# A helical minibinder against a Clostridiales topoisomerase

A tyrosine on a loop of the target, just past a short strand and between two arginine-bearing helices, was the landmark of this site. The target was a topoisomerase, or possibly one domain of it, from Clostridiales Family XVII Incertae Sedis, and the binder was a 72-residue miniprotein. All structures and binding effects described here came from computation rather than measurement.

Target sequence: MLEEPFAIIVEGKNDRSRLRAVIPPEIPIILTFGIPNQDRLERIRKAVRHHTVIIFTDADAAGRRIRRILREAFPDAINVYTKPGYNGVEHTPIDYISERFKRLGILECESPYFK

Starting binder: SEEERRKFLAALARWHRKMARLIAKGLIANLGRYRRKLRQILRFARAGEFAMAEELLENLIREMDEDEEDEQ

In silico complex, binder last:
Amino acid sequence: MLEEPFAIIVEGKNDRSRLRAVIPPEIPIILTFGIPNQDRLERIRKAVRHHTVIIFTDADAAGRRIRRILREAFPDAINVYTKPGYNGVEHTPIDYISERFKRLGILECESPYFK
Amino acid sequence: SEEERRKFLAALARWHRKMARLIAKGLIANLGRYRRKLRQILRFARAGEFAMAEELLENLIREMDEDEEDEQ
């Protein structure tokens, strides 16, 4: 799809652990550790400066605030969202997450339902 | 992939309705970004990548919804 390799930005360790179950290890998953300050944003910029950025944060108020900050820093980033009705990334069903990234062309192994 | 094309076209119609609503409300600060993202999405659709285009377009619509909520 895109020429640049992907990098995914999520809020915390539990989110990264959830994604790593279906995301190939060569794709970096970068943490904001909650709402990022300027120093954290600079570290994120350096980590993703040669990547196509994907933002995958929670749909609640805290996750939306983080996403707003990240979209200001990376306005052309691809936004990916959790499944409606689930509490954040760490509780979103794995098959839902897999389908989102498969449709973006990220996953190599096929499985419509992770079975 | 006829079903995929149909889903993309439905999402595209919803995007156009959302744009019209934002313009009518005077919420115009981000329209350039939305049009730029749609242009990229249309490149994928023209290449036959309708599932990817529809996914990106649905995410763009949700981005527009979030921006609208934040402006209010």

The binder's third helix lay across that tyrosine, Tyr81, with acidic side chains reaching the target's arginines on either side. Its second helix met the target's Pro75–Ala77 loop and N-terminus. Each trial edited the reference, meaning the best design so far, initially the starting binder.

## The arginine patches and the Pro75 loop

Trial 1 put alanine in place of Glu54, aspartate in place of Glu55 and glutamine in place of Glu63, giving a far poorer predicted binder. In the reference, Glu54 paired with the target's Arg103, Glu55 with its Arg100 and Arg103, and Glu63 lay against its Arg71. The variant could not be placed reliably. Removing two charges and shortening a third plausibly weakened the match to this basic surface.

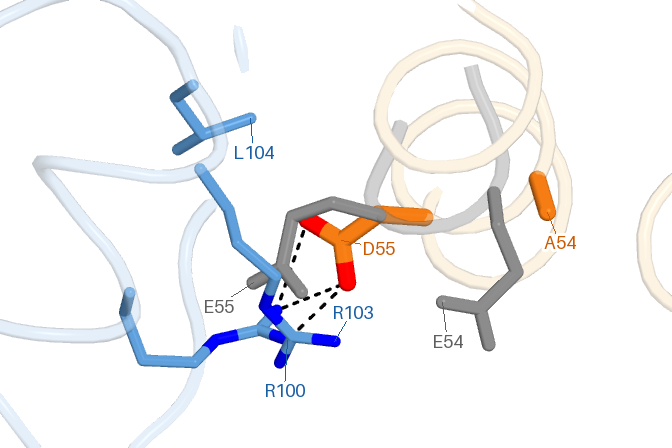
Aspartate in place of Glu55 and alanine in place of Glu54 near target Arg100, Arg103 and Leu104, with old side chains gray, new ones orange and target residues blue. Each close-up shows one of several predicted models, with close polar atoms joined by dashes; a bond that most other predictions lack is treated as absent in the text.

In trial 2, alanine in place of Lys37 was predicted to be severely damaging. The lysine had reached from the second helix to hydrogen-bond with the target's backbone at Pro75 and Ala77, resting against Asp76. A methyl group can do none of this, and no dependable complex emerged, suggesting that the lysine was an anchor.

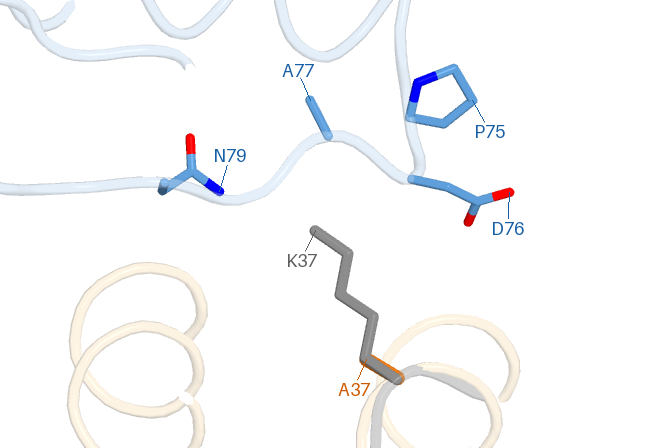
Alanine in place of Lys37, overlaid on the reference pose, by target Pro75, Asp76 and Ala77.

Trial 3, with leucine in place of Gln40, alanine in place of Glu55 and proline in place of Glu63, was far inferior by the score. Gln40 had only grazed the target's Leu2, whereas Glu55 had held two salt bridges and Glu63 had hydrogen-bonded to the target's Asn79. The binding geometry became uncertain. Lost charge and a proline within the third helix were both likely contributors.

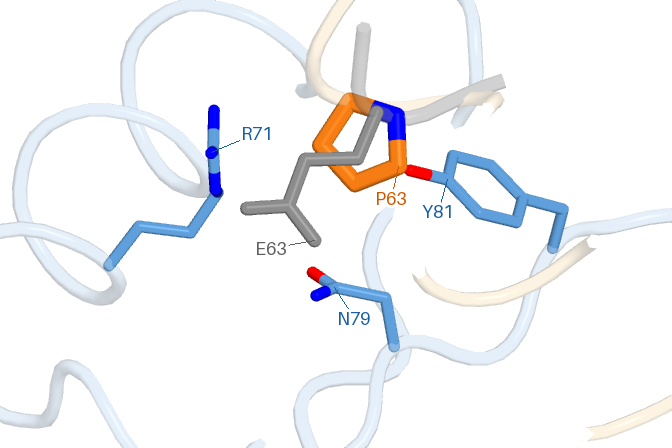
Proline in place of Glu63, with target Arg71, Asn79 and Tyr81.

Lysine in place of Arg33, tyrosine in place of Glu55 and threonine in place of Asn59 made trial 4 a much poorer predicted binder. Tyrosine could not reproduce Glu55's salt bridges, and threonine may have been too short for Asn59's hydrogen bond to the target's Asn79 backbone. With no convincing model of the complex, these remained inferences.

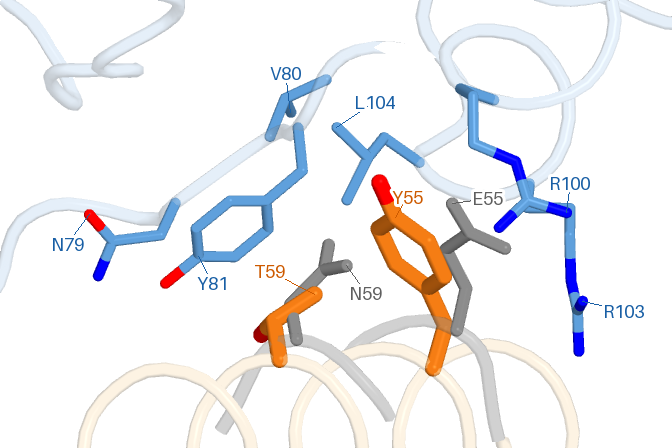
Tyrosine in place of Glu55 and threonine in place of Asn59, facing target Asn79, Tyr81, Arg100 and Arg103.

Trial 5 tested lysine in place of Arg33 alone and was inferior by the score. The arginine had rested on the target's Pro75, close to the like charge of its Arg71. Lysine kept that potential repulsion while perhaps offering the proline ring a less suitable surface, and its placement on the target was unresolved.

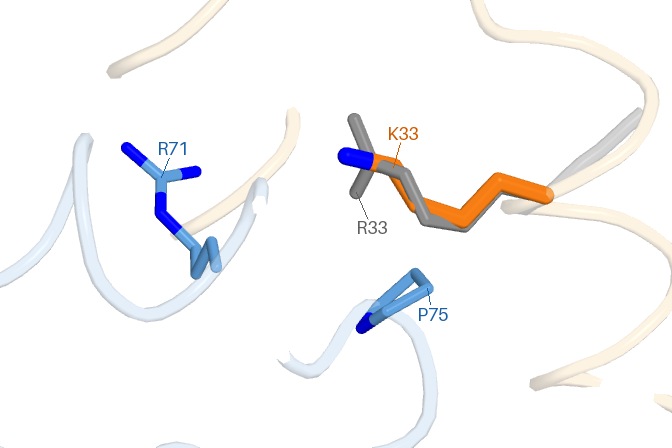
Lysine in place of Arg33, beside target Arg71 and Pro75.

## The central strand and its flanks

Glutamate in place of Leu56, in trial 6, was predicted to be highly damaging. The leucine had nestled against the target's Ile78 and Leu104. No trustworthy arrangement was found for the variant, probably because a carboxylate is costly to bury among hydrocarbon side chains, even on a basic target.

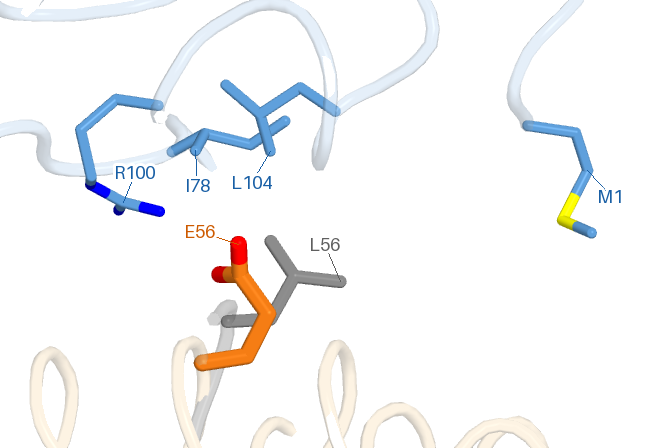
Glutamate in place of Leu56, near target Ile78 and Leu104.

Trial 7 combined isoleucine in place of Arg33, leucine in place of Asn59 and valine in place of Ile61, and was a far better predicted binder. Ile33 kept the contact with the target's Pro75 without bringing a positive charge near its Arg71. Leu59 gave up a backbone hydrogen bond but extended its packing from the target's Asn79 and Tyr81 to Val80 and Leu104. Position 61 had no consistent target contact before or after.

Relieved repulsion and broader nonpolar contact could both have helped, though neither was isolated. Elsewhere, backbone hydrogen bonds from the binder's Ala51 and Glu63 disappeared, as did its Glu55's packing against the target's Arg100. This variant became the reference.

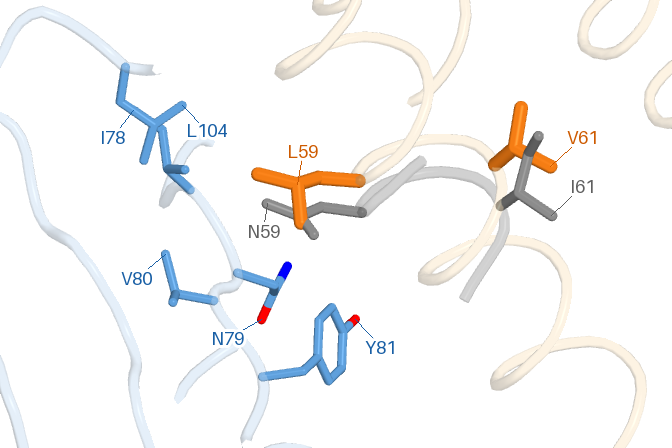
Leucine in place of Asn59 and valine in place of Ile61, with target Asn79, Val80, Tyr81 and Leu104.

Trial 8 introduced glutamine in place of Arg36, phenylalanine in place of Lys37 and valine in place of Glu54, and proved far inferior by the score. The edits removed the charged partners of the target's Asp76 and, at position 54, its Arg103, along with the lysine's hydrogen-bond donor. The complex was poorly defined, as it had been when Lys37 alone was replaced.

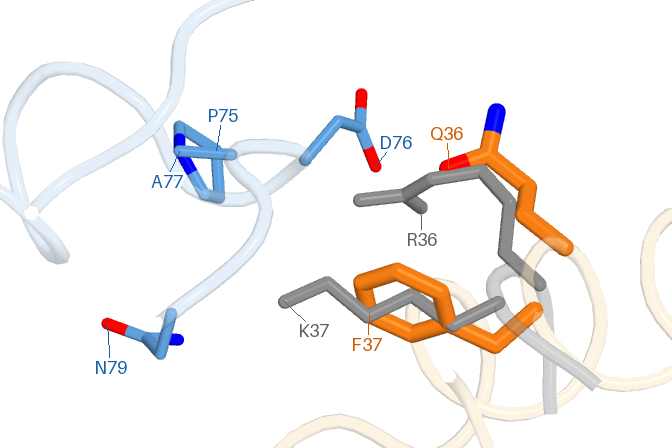
Phenylalanine in place of Lys37 and glutamine in place of Arg36, overlaid on the reference pose, by target Pro75, Asp76 and Ala77.

Valine in place of Glu63 gave a much poorer predicted binder in trial 9. In this reference the glutamate formed a salt bridge with the target's Arg71 and a hydrogen bond with its Asn79. Valine could supply neither, and the variant found no credible fit. This single edit pointed to a need for a long acidic side chain here.

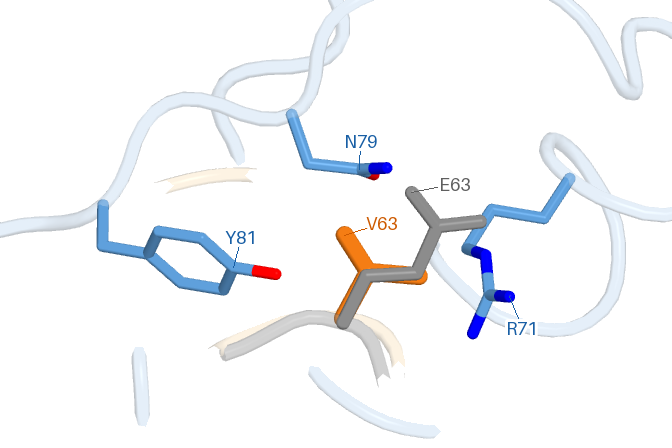
Valine in place of Glu63, overlaid on the reference pose, with target Arg71, Asn79 and Tyr81.

For trial 10, histidine in place of Arg36, methionine in place of Lys37 and histidine in place of Glu66 were together predicted to be very damaging. Arg36 had paired with the target's Asp76, and Glu66 had hydrogen-bonded to its Tyr81. Methionine approximates lysine's length but lacks its amino group, so it could not have bonded to the loop backbone in the same way. The docking was too uncertain to show replacement contacts.

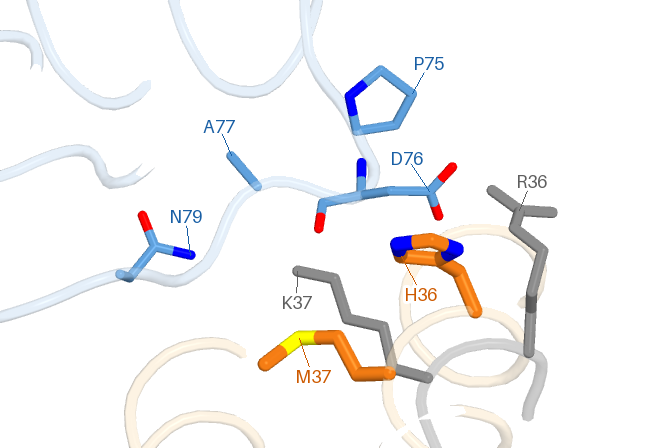
Methionine in place of Lys37 and histidine in place of Arg36, overlaid on the reference pose, near target Pro75, Asp76 and Ala77.

## Around Arg103 and Tyr81

In trial 11, isoleucine in place of Ala51 was predicted to be advantageous. At the start of the third helix, alanine had scarcely reached the target's Arg103. Isoleucine packed against it, and the binder's Glu55 regained its packing against the target's Arg100. Arginine has a hydrocarbon stem as well as a charged tip, and the larger side chain probably exploited that surface. The edit was carried into the reference.

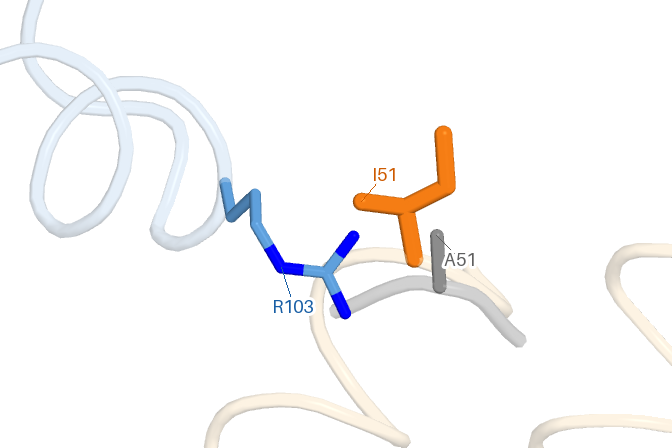
Isoleucine in place of Ala51, beside target Arg103.

Trial 12 brought valine in place of Ile51, leucine in place of Met52 and tyrosine in place of Arg62, and was far inferior by the score. Val51 only brushed the target's Arg103, while Leu52 and Tyr62 kept their predecessors' contacts with its Leu104 and Tyr81, respectively. The binder's Glu55, Leu59 and Asp67 also lost contacts with the target's Arg100, Asn79 and Arg68, in that order. The fit seemed to loosen along the helix, with no single edit identifiable as the cause.

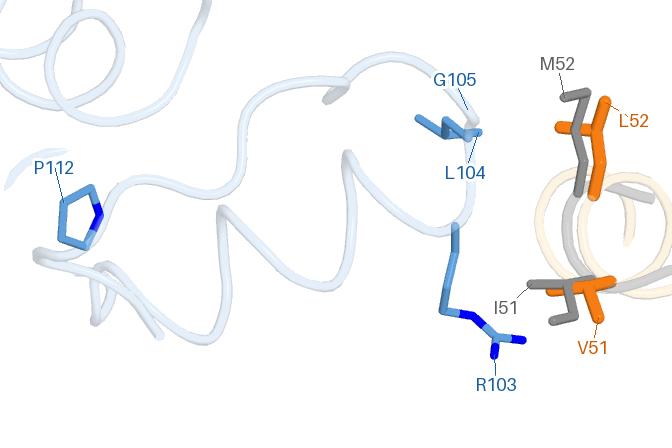
Leucine in place of Met52 and valine in place of Ile51, near target Arg103 and Leu104.

With valine in place of Ile51, isoleucine in place of Leu59 and glutamine in place of Glu66, trial 13 was a poorer predicted binder. This time Val51 still packed against the target's Arg103, but Ile59, branching closer to the backbone than leucine, no longer reached its Val80 or Tyr81. Gln66 traded Glu66's interactions with the target's Arg67, Arg71 and Tyr81 for contact with its Arg64. The second helix also lost several contacts with the target's Pro75 and Asp76, so the penalty may have been spread widely.

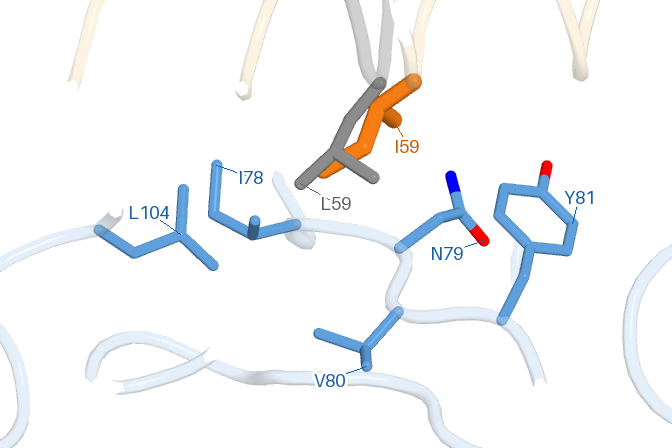
Isoleucine in place of Leu59, with target Asn79, Val80, Tyr81 and Leu104.

Methionine in place of Phe44, aspartate in place of Glu55 and serine in place of Asp67 were predicted to be heavily damaging in trial 14. Phe44 had made only glancing contact with the target's Met1. Aspartate may have been too short to bridge the target's Arg100 and Arg103, and serine removed the charge that had engaged its Arg68 and Arg71. No reliable structure was available to separate these effects.

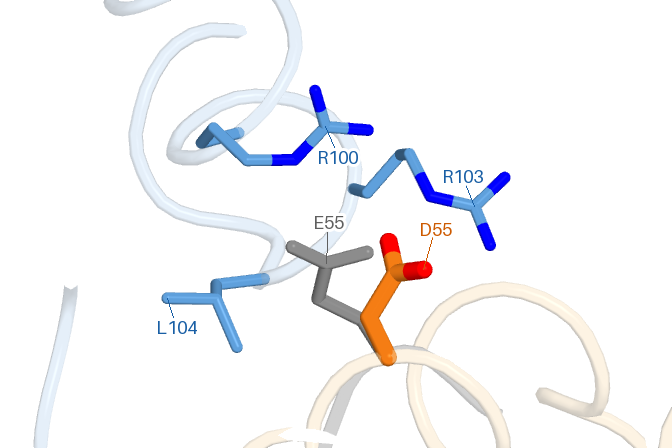
Aspartate in place of Glu55, overlaid on the reference pose, with target Arg100, Arg103 and Leu104.

Trial 15, proline in place of Arg62, yielded a far poorer predicted binder. The arginine had lain against the target's Tyr81, and the variant had no well-defined binding mode. Proline lacks a backbone NH and probably distorted the main binding helix, so the result said little about a need for arginine itself.

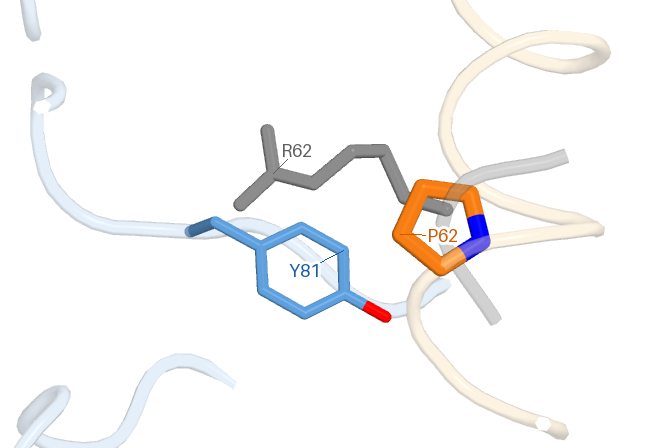
Proline in place of Arg62, overlaid on the reference pose, next to target Tyr81.

## The target's N-terminus

Trial 16 had leucine in place of Arg36, glutamine in place of Phe44 and leucine in place of Ile51, and was greatly inferior by the score. Gln44 packed more fully against the target's Met1, and Leu51 kept contact with its Arg103, but Leu36 lost the salt bridge to its Asp76. The binder's Ile33 and Lys37 both let go of the target's Pro75, and Lys37 came near the like charge of its Arg71. A weakened hold on the loop seemed to outweigh the added N-terminal contact.

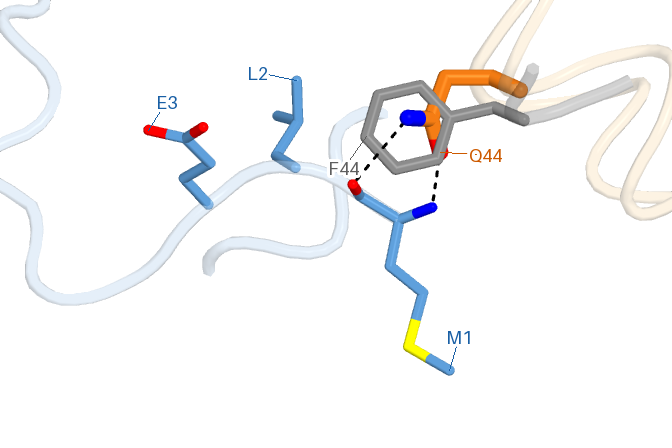
Glutamine in place of Phe44, by target Met1, Leu2 and Glu3.

Isoleucine in place of Leu27, glutamate in place of Arg43 and leucine in place of Met52 made trial 17 superior by the score. Position 27, in a loop, had no lasting target contact either way, and Glu43 lost the arginine's faint contact with the target's Met1. Leu52 touched the target's Met1 and Leu2 as well as Leu104. The binder's Phe44 also gained packing against the target's Leu2, and its Glu49 hydrogen-bonded to the Met1 backbone.

A snugger fit around the N-terminus was a plausible explanation. However, Leu52 had made no such extra contacts in trial 12, so it could not take sole credit. All three edits were kept.

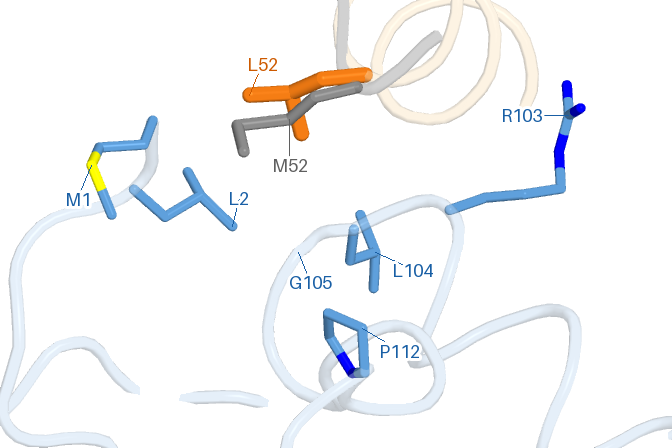
Leucine in place of Met52, with target Met1, Leu2 and Leu104.

## The whole interface

The design from trial 17 was the best overall, a far better predicted binder than the start, with a confidently modelled interface. It carried Ile27, Ile33, Glu43, Ile51, Leu52, Leu59 and Val61.

Final binder: SEEERRKFLAALARWHRKMARLIAKGIIANLGIYRRKLRQILEFARAGEFILAEELLELLVREMDEDEEDEQ

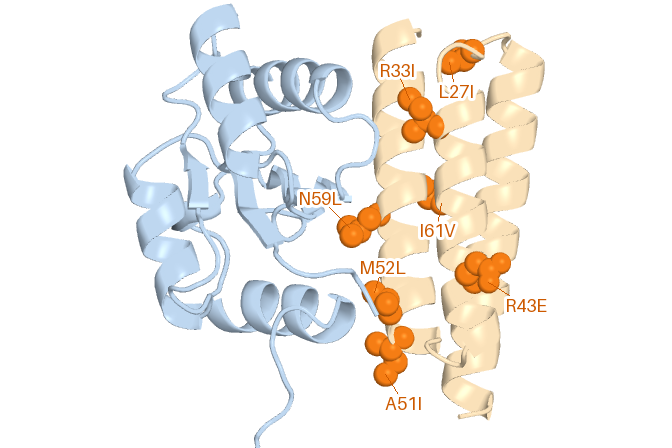
The final complex, with the target pale blue, the binder pale orange and side chains that differ from the start shown as orange spheres.

## What this target wanted

The predictions favored a nonpolar center bordered by matched charges. The binder's Leu52, Leu56 and Leu59 covered the target's N-terminus, central strand and Leu104, with Phe44 alongside. Isoleucine at binder position 51 suited the target's Arg103, and isoleucine at 33 suited its Pro75. Single edits gave the clearest support for Ile51, Leu56, Lys37 and Glu63.

At the target's Pro75–Ala77 loop, the models favored lysine at binder position 37 for backbone hydrogen bonds and arginine at 36 for the salt bridge. Along the third helix they favored glutamates at 54 and 55 facing the target's Arg100 and Arg103, and acids at 63, 66 and 67 facing its Arg67, Arg68 and Arg71, although most of these were only changed in combination.

The predictions argued against a charge at binder position 56, lysine at 33, proline within the third helix, and shortening or neutralizing the side chains that held the salt bridges and loop hydrogen bonds.